# Side-chain swaps in a minibinder against YqeC

The starting design was a 72-residue minibinder modelled with its third strand paired along a strand of the bacterial selenium-dependent hydroxylase accessory protein YqeC. All structures were predicted, and every binding outcome was inferred from them rather than measured.

Target sequence: MTMTTALNTQIPVRSCATIPEPLRRLCDTHPGGHAMVISIVGAGGKTSCLFWLAQAFSQLGKKVMITTTTHMFLPREGFPVILACHPVRLPDAVTNRGSFACYTGWNPLNNKVRGFSSADINALAEQNAVDVILAEADGARGFGIKAPAEHEPCIPDYSDCVIAVTDGRLLGAPVGPDNVHRWSHFSAVTGLNSGDTLDLGAISRLIRHPQGMWKSAPPDALRIWLINRFSQNENFSPDILADWLRGTPLNAVWFGAVREDPAITHILQRQ

Starting binder sequence: MSTVRVFDPDDDGEPERFVVDAEELGPALAGREVILLYTAADIERARRRLRRRADAGWITAASLALRLRARR

Modelled complex:
Amino acid sequence: MTMTTALNTQIPVRSCATIPEPLRRLCDTHPGGHAMVISIVGAGGKTSCLFWLAQAFSQLGKKVMITTTTHMFLPREGFPVILACHPVRLPDAVTNRGSFACYTGWNPLNNKVRGFSSADINALAEQNAVDVILAEADGARGFGIKAPAEHEPCIPDYSDCVIAVTDGRLLGAPVGPDNVHRWSHFSAVTGLNSGDTLDLGAISRLIRHPQGMWKSAPPDALRIWLINRFSQNENFSPDILADWLRGTPLNAVWFGAVREDPAITHILQRQ
Amino acid sequence: MSTVRVFDPDDDGEPERFVVDAEELGPALAGREVILLYTAADIERARRRLRRRADAGWITAASLALRLRARR
Repeated sequence: MTMTTALNTQIPVRSCATIPEPLRRLCDTHPGGHAMVISIVGAGGKTSCLFWLAQAFSQLGKKVMITTTTHMFLPREGFPVILACHPVRLPDAVTNRGSFACYTGWNPLNNKVRGFSSADINALAEQNAVDVILAEADGARGFGIKAPAEHEPCIPDYSDCVIAVTDGRLLGAPVGPDNVHRWSHFSAVTGLNSGDTLDLGAISRLIRHPQGMWKSAPPDALRIWLINRFSQNENFSPDILADWLRGTPLNAVWFGAVREDPAITHILQRQ
Repeated sequence: MSTVRVFDPDDDGEPERFVVDAEELGPALAGREVILLYTAADIERARRRLRRRADAGWITAASLALRLRARR
């Protein structure tokens, strides 16, 4: 727990002031000319992760667009809502408000919004009218972990960072069709049968498999695994995962609970 | 009551403003500030889709703008 460059346990992470590494460095070194795109995939708190980051970037003075490549429920509270039929030019009167959510439609019968295609999000990034676009790029139906189906996820090519979210309470627990989204795809990728324990070996297979956690992520994008709702877990502790990380294609692991303050309590990054 | 504002995406002038009952926006948008962005082509597309009943329950910026203006 005293690895000073890979773990930042000595400094409280202020939820309103700090973007965790390596994402902060990516933001600071982004060349400009188009908005930075961050795609959020997986399960176990994607929407909460998205709003946490939107608030964090907003508090740094960044203009943030929140959107999706799929359908999602819109929380009742939060940012102003822009309905745009396609990647229409965003006027200064809209973007000067700071952060906002932007969608192509809504359905009043079921309280859902419809986002943009991956290509349309690239077009919005090209406008360079906002600093950051946060896109929820995968559906999870309330489950804590998943593997993607054939047509999932829908990650924009312009994504500079992909954050894959997992509910940490599932790590080391038995898994099956009752607690995993897309069980047949998950079983095929991990080799697990219903009732088997989701151990570190199974997670490693999910991370490495071409149809697994990083399916369709742009090859140059940062890959951050967020273990959300993290609690004490001997087999998935930061100490255990520090050595394990070197054998993975991940750039970092974030441990925390994005609804808490601080949101992120431990960071492992590959150096 | 909720406020709906309409901006022409190619014009930074004063937005058109509507005040609507929360029930008209549905639970997702009720009580929220809502801004509509669309082009003239989007309006024509929305008119055609409404005649054909092709919206499948999804309401867009252009279709909402048409509904709000038709009340007048």

Binder residues Glu33, Ile35 and Leu37 made backbone hydrogen bonds along target Val81, Leu83 and Cys85. On one side of this pairing, binder Phe7 lay against target Pro91, Ala93 and Val94. On the other, binder Leu29, Trp58 and Ile59 gathered around target Trp106. This design was the first baseline, the running best against which swaps were judged.

## 1. P27T and G57A

The loop swaps P27T and G57A were predicted to be tolerated, leaving the baseline unchanged. Binder Ala57 gained a backbone hydrogen bond to target Asn107, while Thr27 lost the proline's glancing contacts with target Arg76 and Asn111.

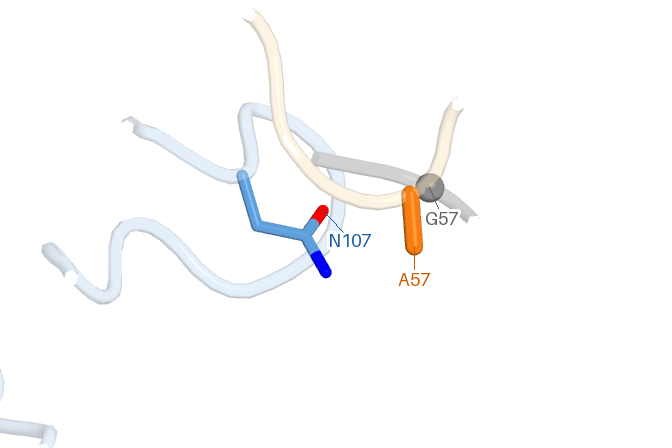
G57A beside target Asn107, with the old side chain gray, the new one orange and target residues blue. Here and below, any dashes link polar atoms that lie close in one sampled model; the discussion ignores those that don't recur across predictions.

## 2. A28G and I43L

With A28G and I43L, the design ranked higher and became the baseline. In a binder loop, Ala28 had packed against and hydrogen-bonded to target Asn111, whereas Gly28 only grazed target Leu74 and Asn111. Position 43, in the binder's first helix, had no lasting target contact in either form. The contacts did not explain the gain.

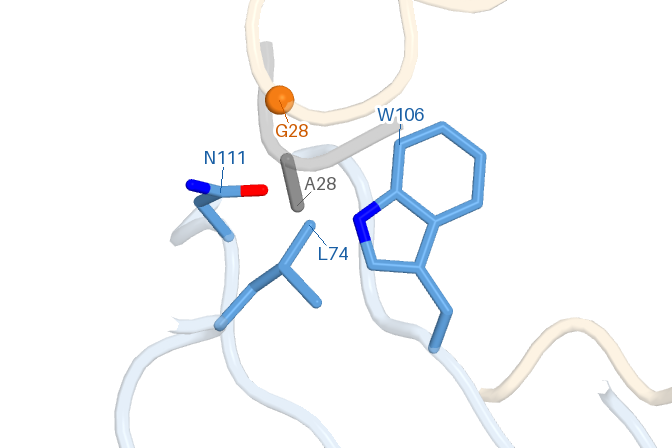
A28G with target Leu74, Trp106 and Asn111.

## 3. R5Y, P9V and L29M

Together, R5Y, P9V and L29M were predicted to improve binding and were carried forward. Tyr5, in the binder's first strand, removed a positive charge near target Arg97, which may have eased repulsion. In the binder loops, Val9 kept the contacts with target Val88 and Arg89, and Met29 those with target Leu74, Val81 and Trp106. Binder Leu37 lost its backbone bond to target Cys85. No single swap could be credited.

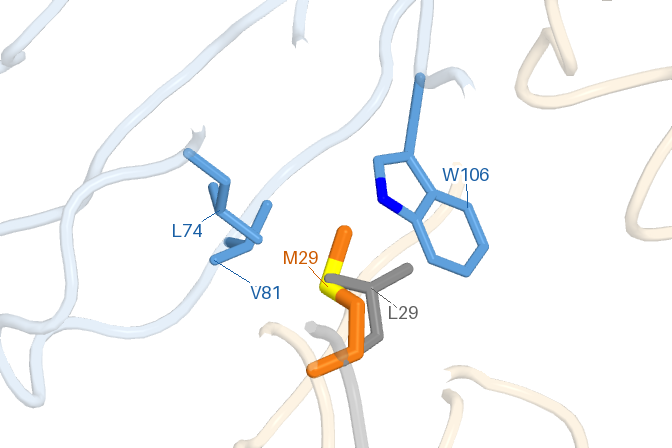
L29M with target Leu74, Val81 and Trp106.

## 4. F7Y, Y38V and A40N

The combination of F7Y, Y38V and A40N was computed to be strongly unfavorable and was dropped. The binder shifted, and its position 7 left target Ala93 and Val94 for Val88 and the Arg89 backbone. Binder positions 38 and 40 entered the interface, with Val38 pairing with target Val81 and Asn40 bonding to the backbone of target Pro75 and Glu77. Binder Met29 lost its hydrophobic contacts, a cost the new bonds may not have repaid.

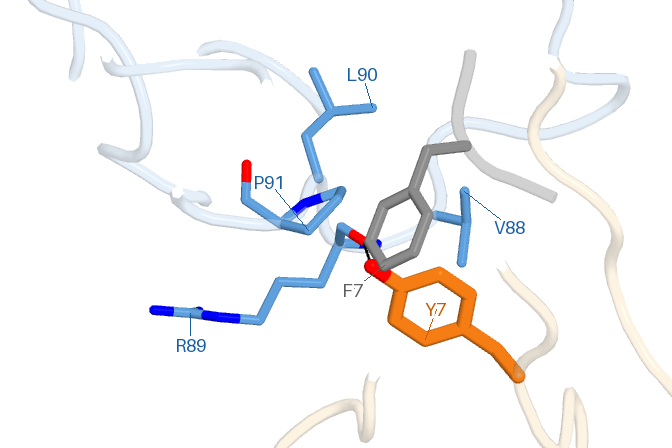
F7Y with target Val88, Arg89, Leu90 and Pro91, the old binder laid onto the new pose.

## 5. F7L and L37M

The design carrying F7L and L37M ranked far lower and was not kept. Binder Phe7 had covered target Ala93 and Val94, but Leu7 only brushed Val94. Binder Met37 preserved the strand pairing while trading target Val88 for Leu90, and binder Ile35 lost target Val94. Thinner coverage of this hydrophobic patch was a plausible cause.

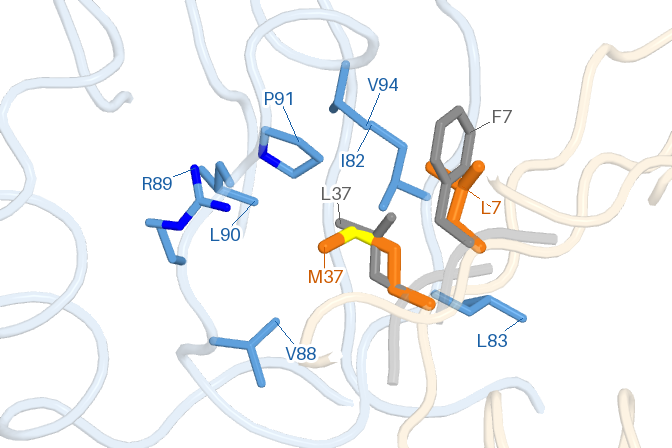
L37M and F7L with target Ile82, Val88, Leu90, Pro91 and Val94.

## 6. S2V, D10E and L50I

The swaps S2V, D10E and L50I were predicted to be advantageous and entered the baseline. They lay in the binder's first strand, a loop and the first helix, respectively, and none held a target contact before or after. Binder Phe7 gained target Pro91, while binder Arg32 and Asp42 lost packing against target Val81 and Cys85. The benefit was presumably indirect.

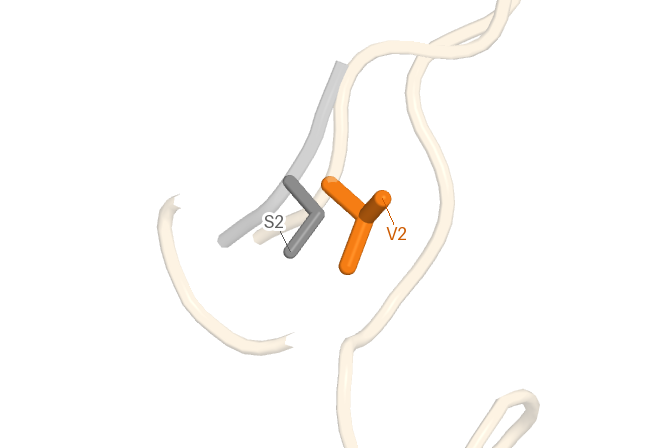
S2V, with no target residue near enough to be drawn.

## 7. F7Y and A54E

F7Y with A54E was computed to be neutral, so the baseline stood. Binder Tyr7 retained target Val94 but not Pro91 or Ala93, and binder loop position 54 stayed out of the interface. This suggested that tyrosine alone did not account for the large drop in design 4.

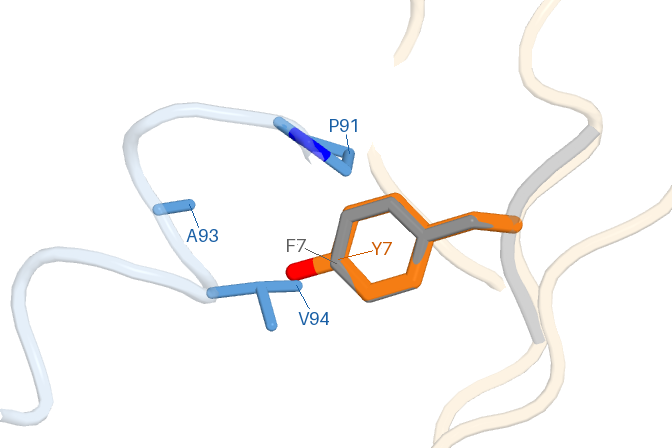
F7Y with target Pro91, Ala93 and Val94.

## 8. R32M, E33W and A56T

Introducing R32M, E33W and A56T was predicted to impair binding, and the swaps were discarded. On the binder's pairing strand, Met32 gave up arginine's hydrogen bonds to the backbone of target Pro75 and Glu77, and Trp33 gave up the salt bridge to target Arg97. New packing against target Val81 and Pro80 apparently did not compensate. Binder loop position 56 also lost a faint contact with target Asn107.

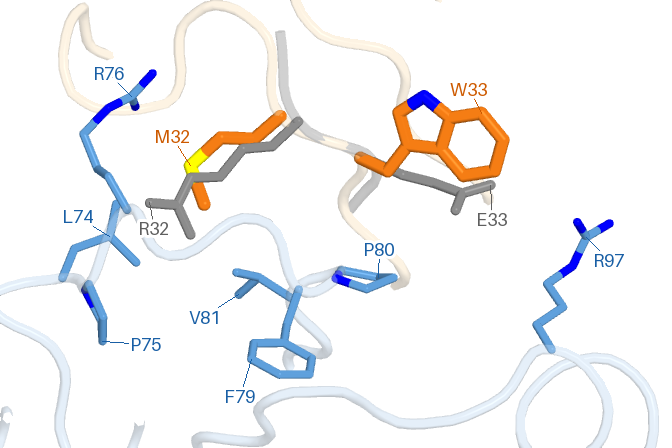
R32M and E33W with target Leu74, Pro75, Pro80, Val81 and Arg97.

## 9. L25F and T39S

The design with L25F and T39S was inferior by the score and was set aside. Binder Phe25 rested against target Trp106, replacing a backbone hydrogen bond to it. In another binder loop, Ser39 grazed target His86 but no longer Val88. Binder Phe7 and Thr60 also lost target Pro91 and Cys85, so the cause was unclear.

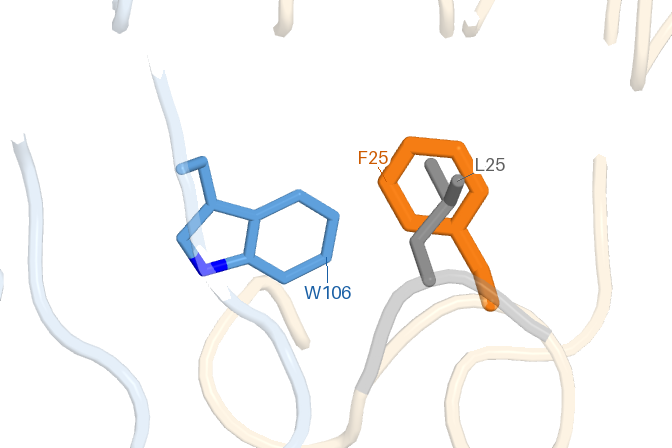
L25F with target Trp106.

## 10. F7Y, G28A and M29L

Combining F7Y with the reversions G28A and M29L left the ranking about level and the baseline in place. Binder Tyr7 matched the contacts of phenylalanine, and Ala28 remained as peripheral as glycine. Binder Leu29 held target Leu74 and Trp106 but lost Val81. These conservative swaps seemed to preserve most of the packing.

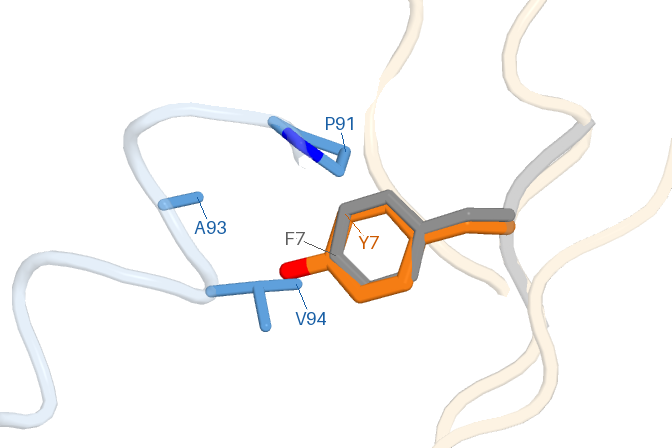
F7Y with target Pro91, Ala93 and Val94.

## 11. F7A, I35M and L37Y

The set F7A, I35M and L37Y was predicted to be severely damaging and was rejected. Binder Ala7 no longer reached target Pro91, Ala93 or Val94. On the pairing strand, Met35 kept isoleucine's contacts, while Tyr37 exchanged target Val88 for Val94 and added a backbone bond to target Cys85. Losing the ring at position 7 probably contributed, although its effect was not isolated.

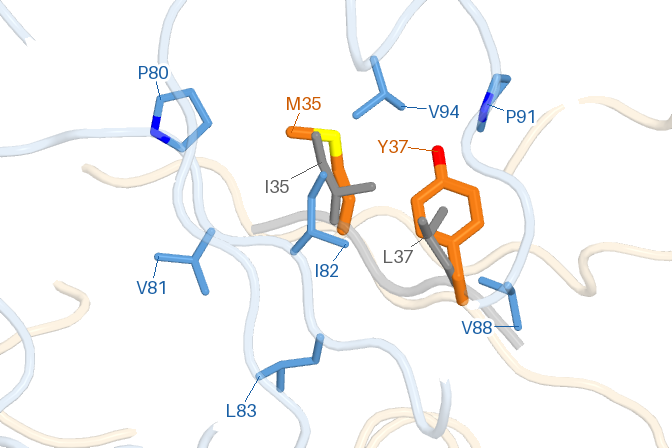
L37Y and I35M with target Val81, Ile82, Leu83, Val88, Pro91 and Val94.

## 12. F7L and L25F

Paired together, F7L and L25F were predicted to be tolerated, and the baseline was retained. Binder Leu7 kept only target Pro91, but binder Leu37 picked up target Val94. Binder Phe25 again traded its hydrogen bond to target Trp106 for packing. The losses in designs 5 and 9 may therefore have depended on the accompanying swaps, L37M and T39S.

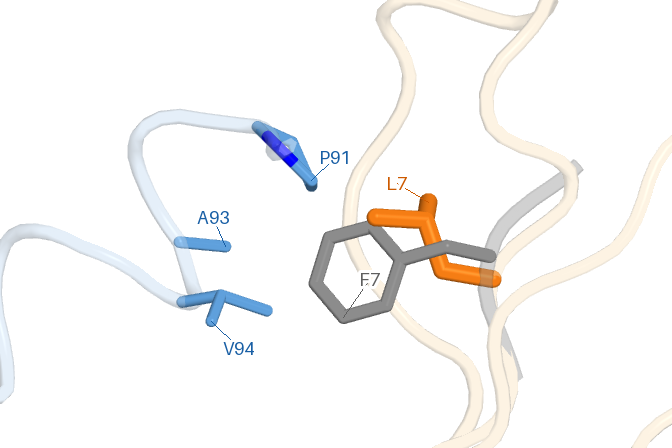
F7L with target Pro91, Ala93 and Val94.

## 13. G28F, M29S and D42Q

With G28F, M29S and D42Q, the design was far inferior by the score and was dropped. Binder Ser29 lost target Leu74, Val81 and Trp106, although its neighbor Phe28 took over these contacts. In the binder's first helix, Gln42 touched target Cys85 but lacked aspartate's hydrogen bond to target His86. The ring may have substituted poorly for methionine, or the lost bond may have mattered.

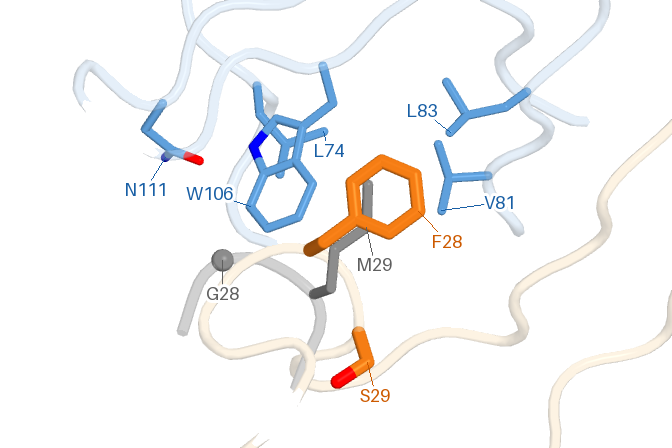
G28F and M29S with target Leu74, Val81, Leu83, Trp106 and Asn111.

## 14. F7Y and F18Y

F7Y and F18Y were computed to make little difference and were not adopted. Binder Tyr7 held target Ala93 and Val94 but lost Pro91. Position 18, on the binder's second strand, remained outside the interface.

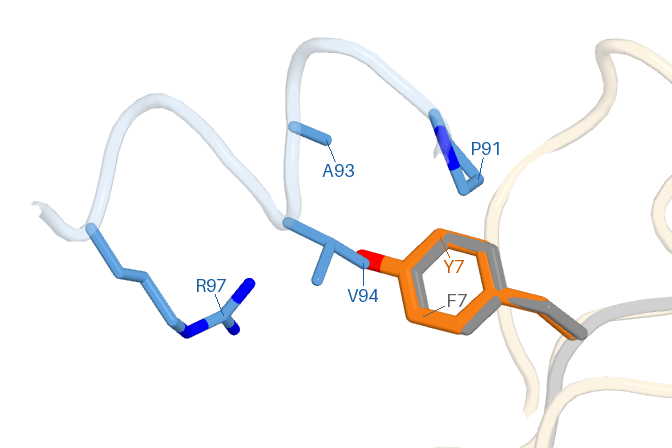
F7Y with target Pro91, Ala93, Val94 and Arg97.

## 15. R32S and E33L

The pair R32S and E33L was computed to be unfavorable and was not carried forward. Binder Ser32 lost arginine's contacts with target Leu74, Pro75 and Glu77. Binder Leu33 kept the backbone pairing and lay against target Pro80 and Arg97, but could not form the salt bridge. As in design 8, nonpolar contact seemed a poor replacement for these polar interactions.

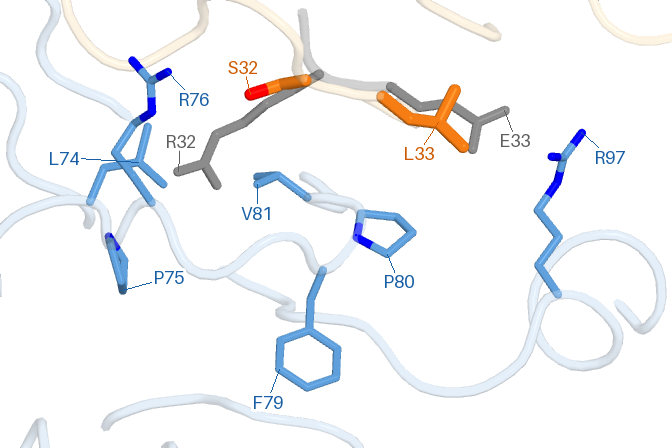
R32S and E33L with target Leu74, Pro75, Pro80, Val81 and Arg97.

## The final design

Design 6 was the best overall and ranked far higher than the start, with a confidently predicted interface. It carried S2V, R5Y, P9V, D10E, A28G, L29M, I43L and L50I.

Final binder sequence: MVTVYVFDVEDDGEPERFVVDAEELGPGMAGREVILLYTAADLERARRRIRRRADAGWITAASLALRLRARR

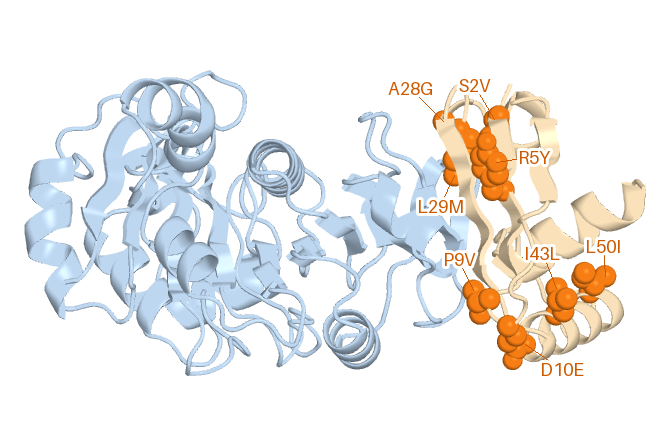
The final complex, with the target pale blue, the binder pale orange and side chains that differ from the start as orange spheres.

## What YqeC wants from a binder

The predictions favored a binder strand paired with target Val81 and Leu83, with aliphatic Ile35 and Leu37 covering target Ile82 and its hydrophobic surroundings. Binder position 7 suited phenylalanine, and tyrosine or leucine was tolerated when the pairing strand was unchanged. Binder position 29 suited methionine or leucine against target Leu74 and Trp106. Binder Trp58 and Ile59 also packed around that tryptophan, but were never varied.

Among polar features, the favored designs kept binder Arg32 bonded to the target's loop backbone, Glu33 paired with target Arg97, and Asp42 bonded to target His86. A neutral binder residue 5 near target Arg97 may also have helped.

The predictions argued against replacing binder Arg32 and Glu33 together, shrinking position 7 while changing Leu37, or altering positions 38 and 40 in a way that shifts the pose. They also disfavored moving hydrophobic bulk from binder position 29 to 28 while replacing Asp42. Because every design combined swaps, these preferences for individual positions remain inferences.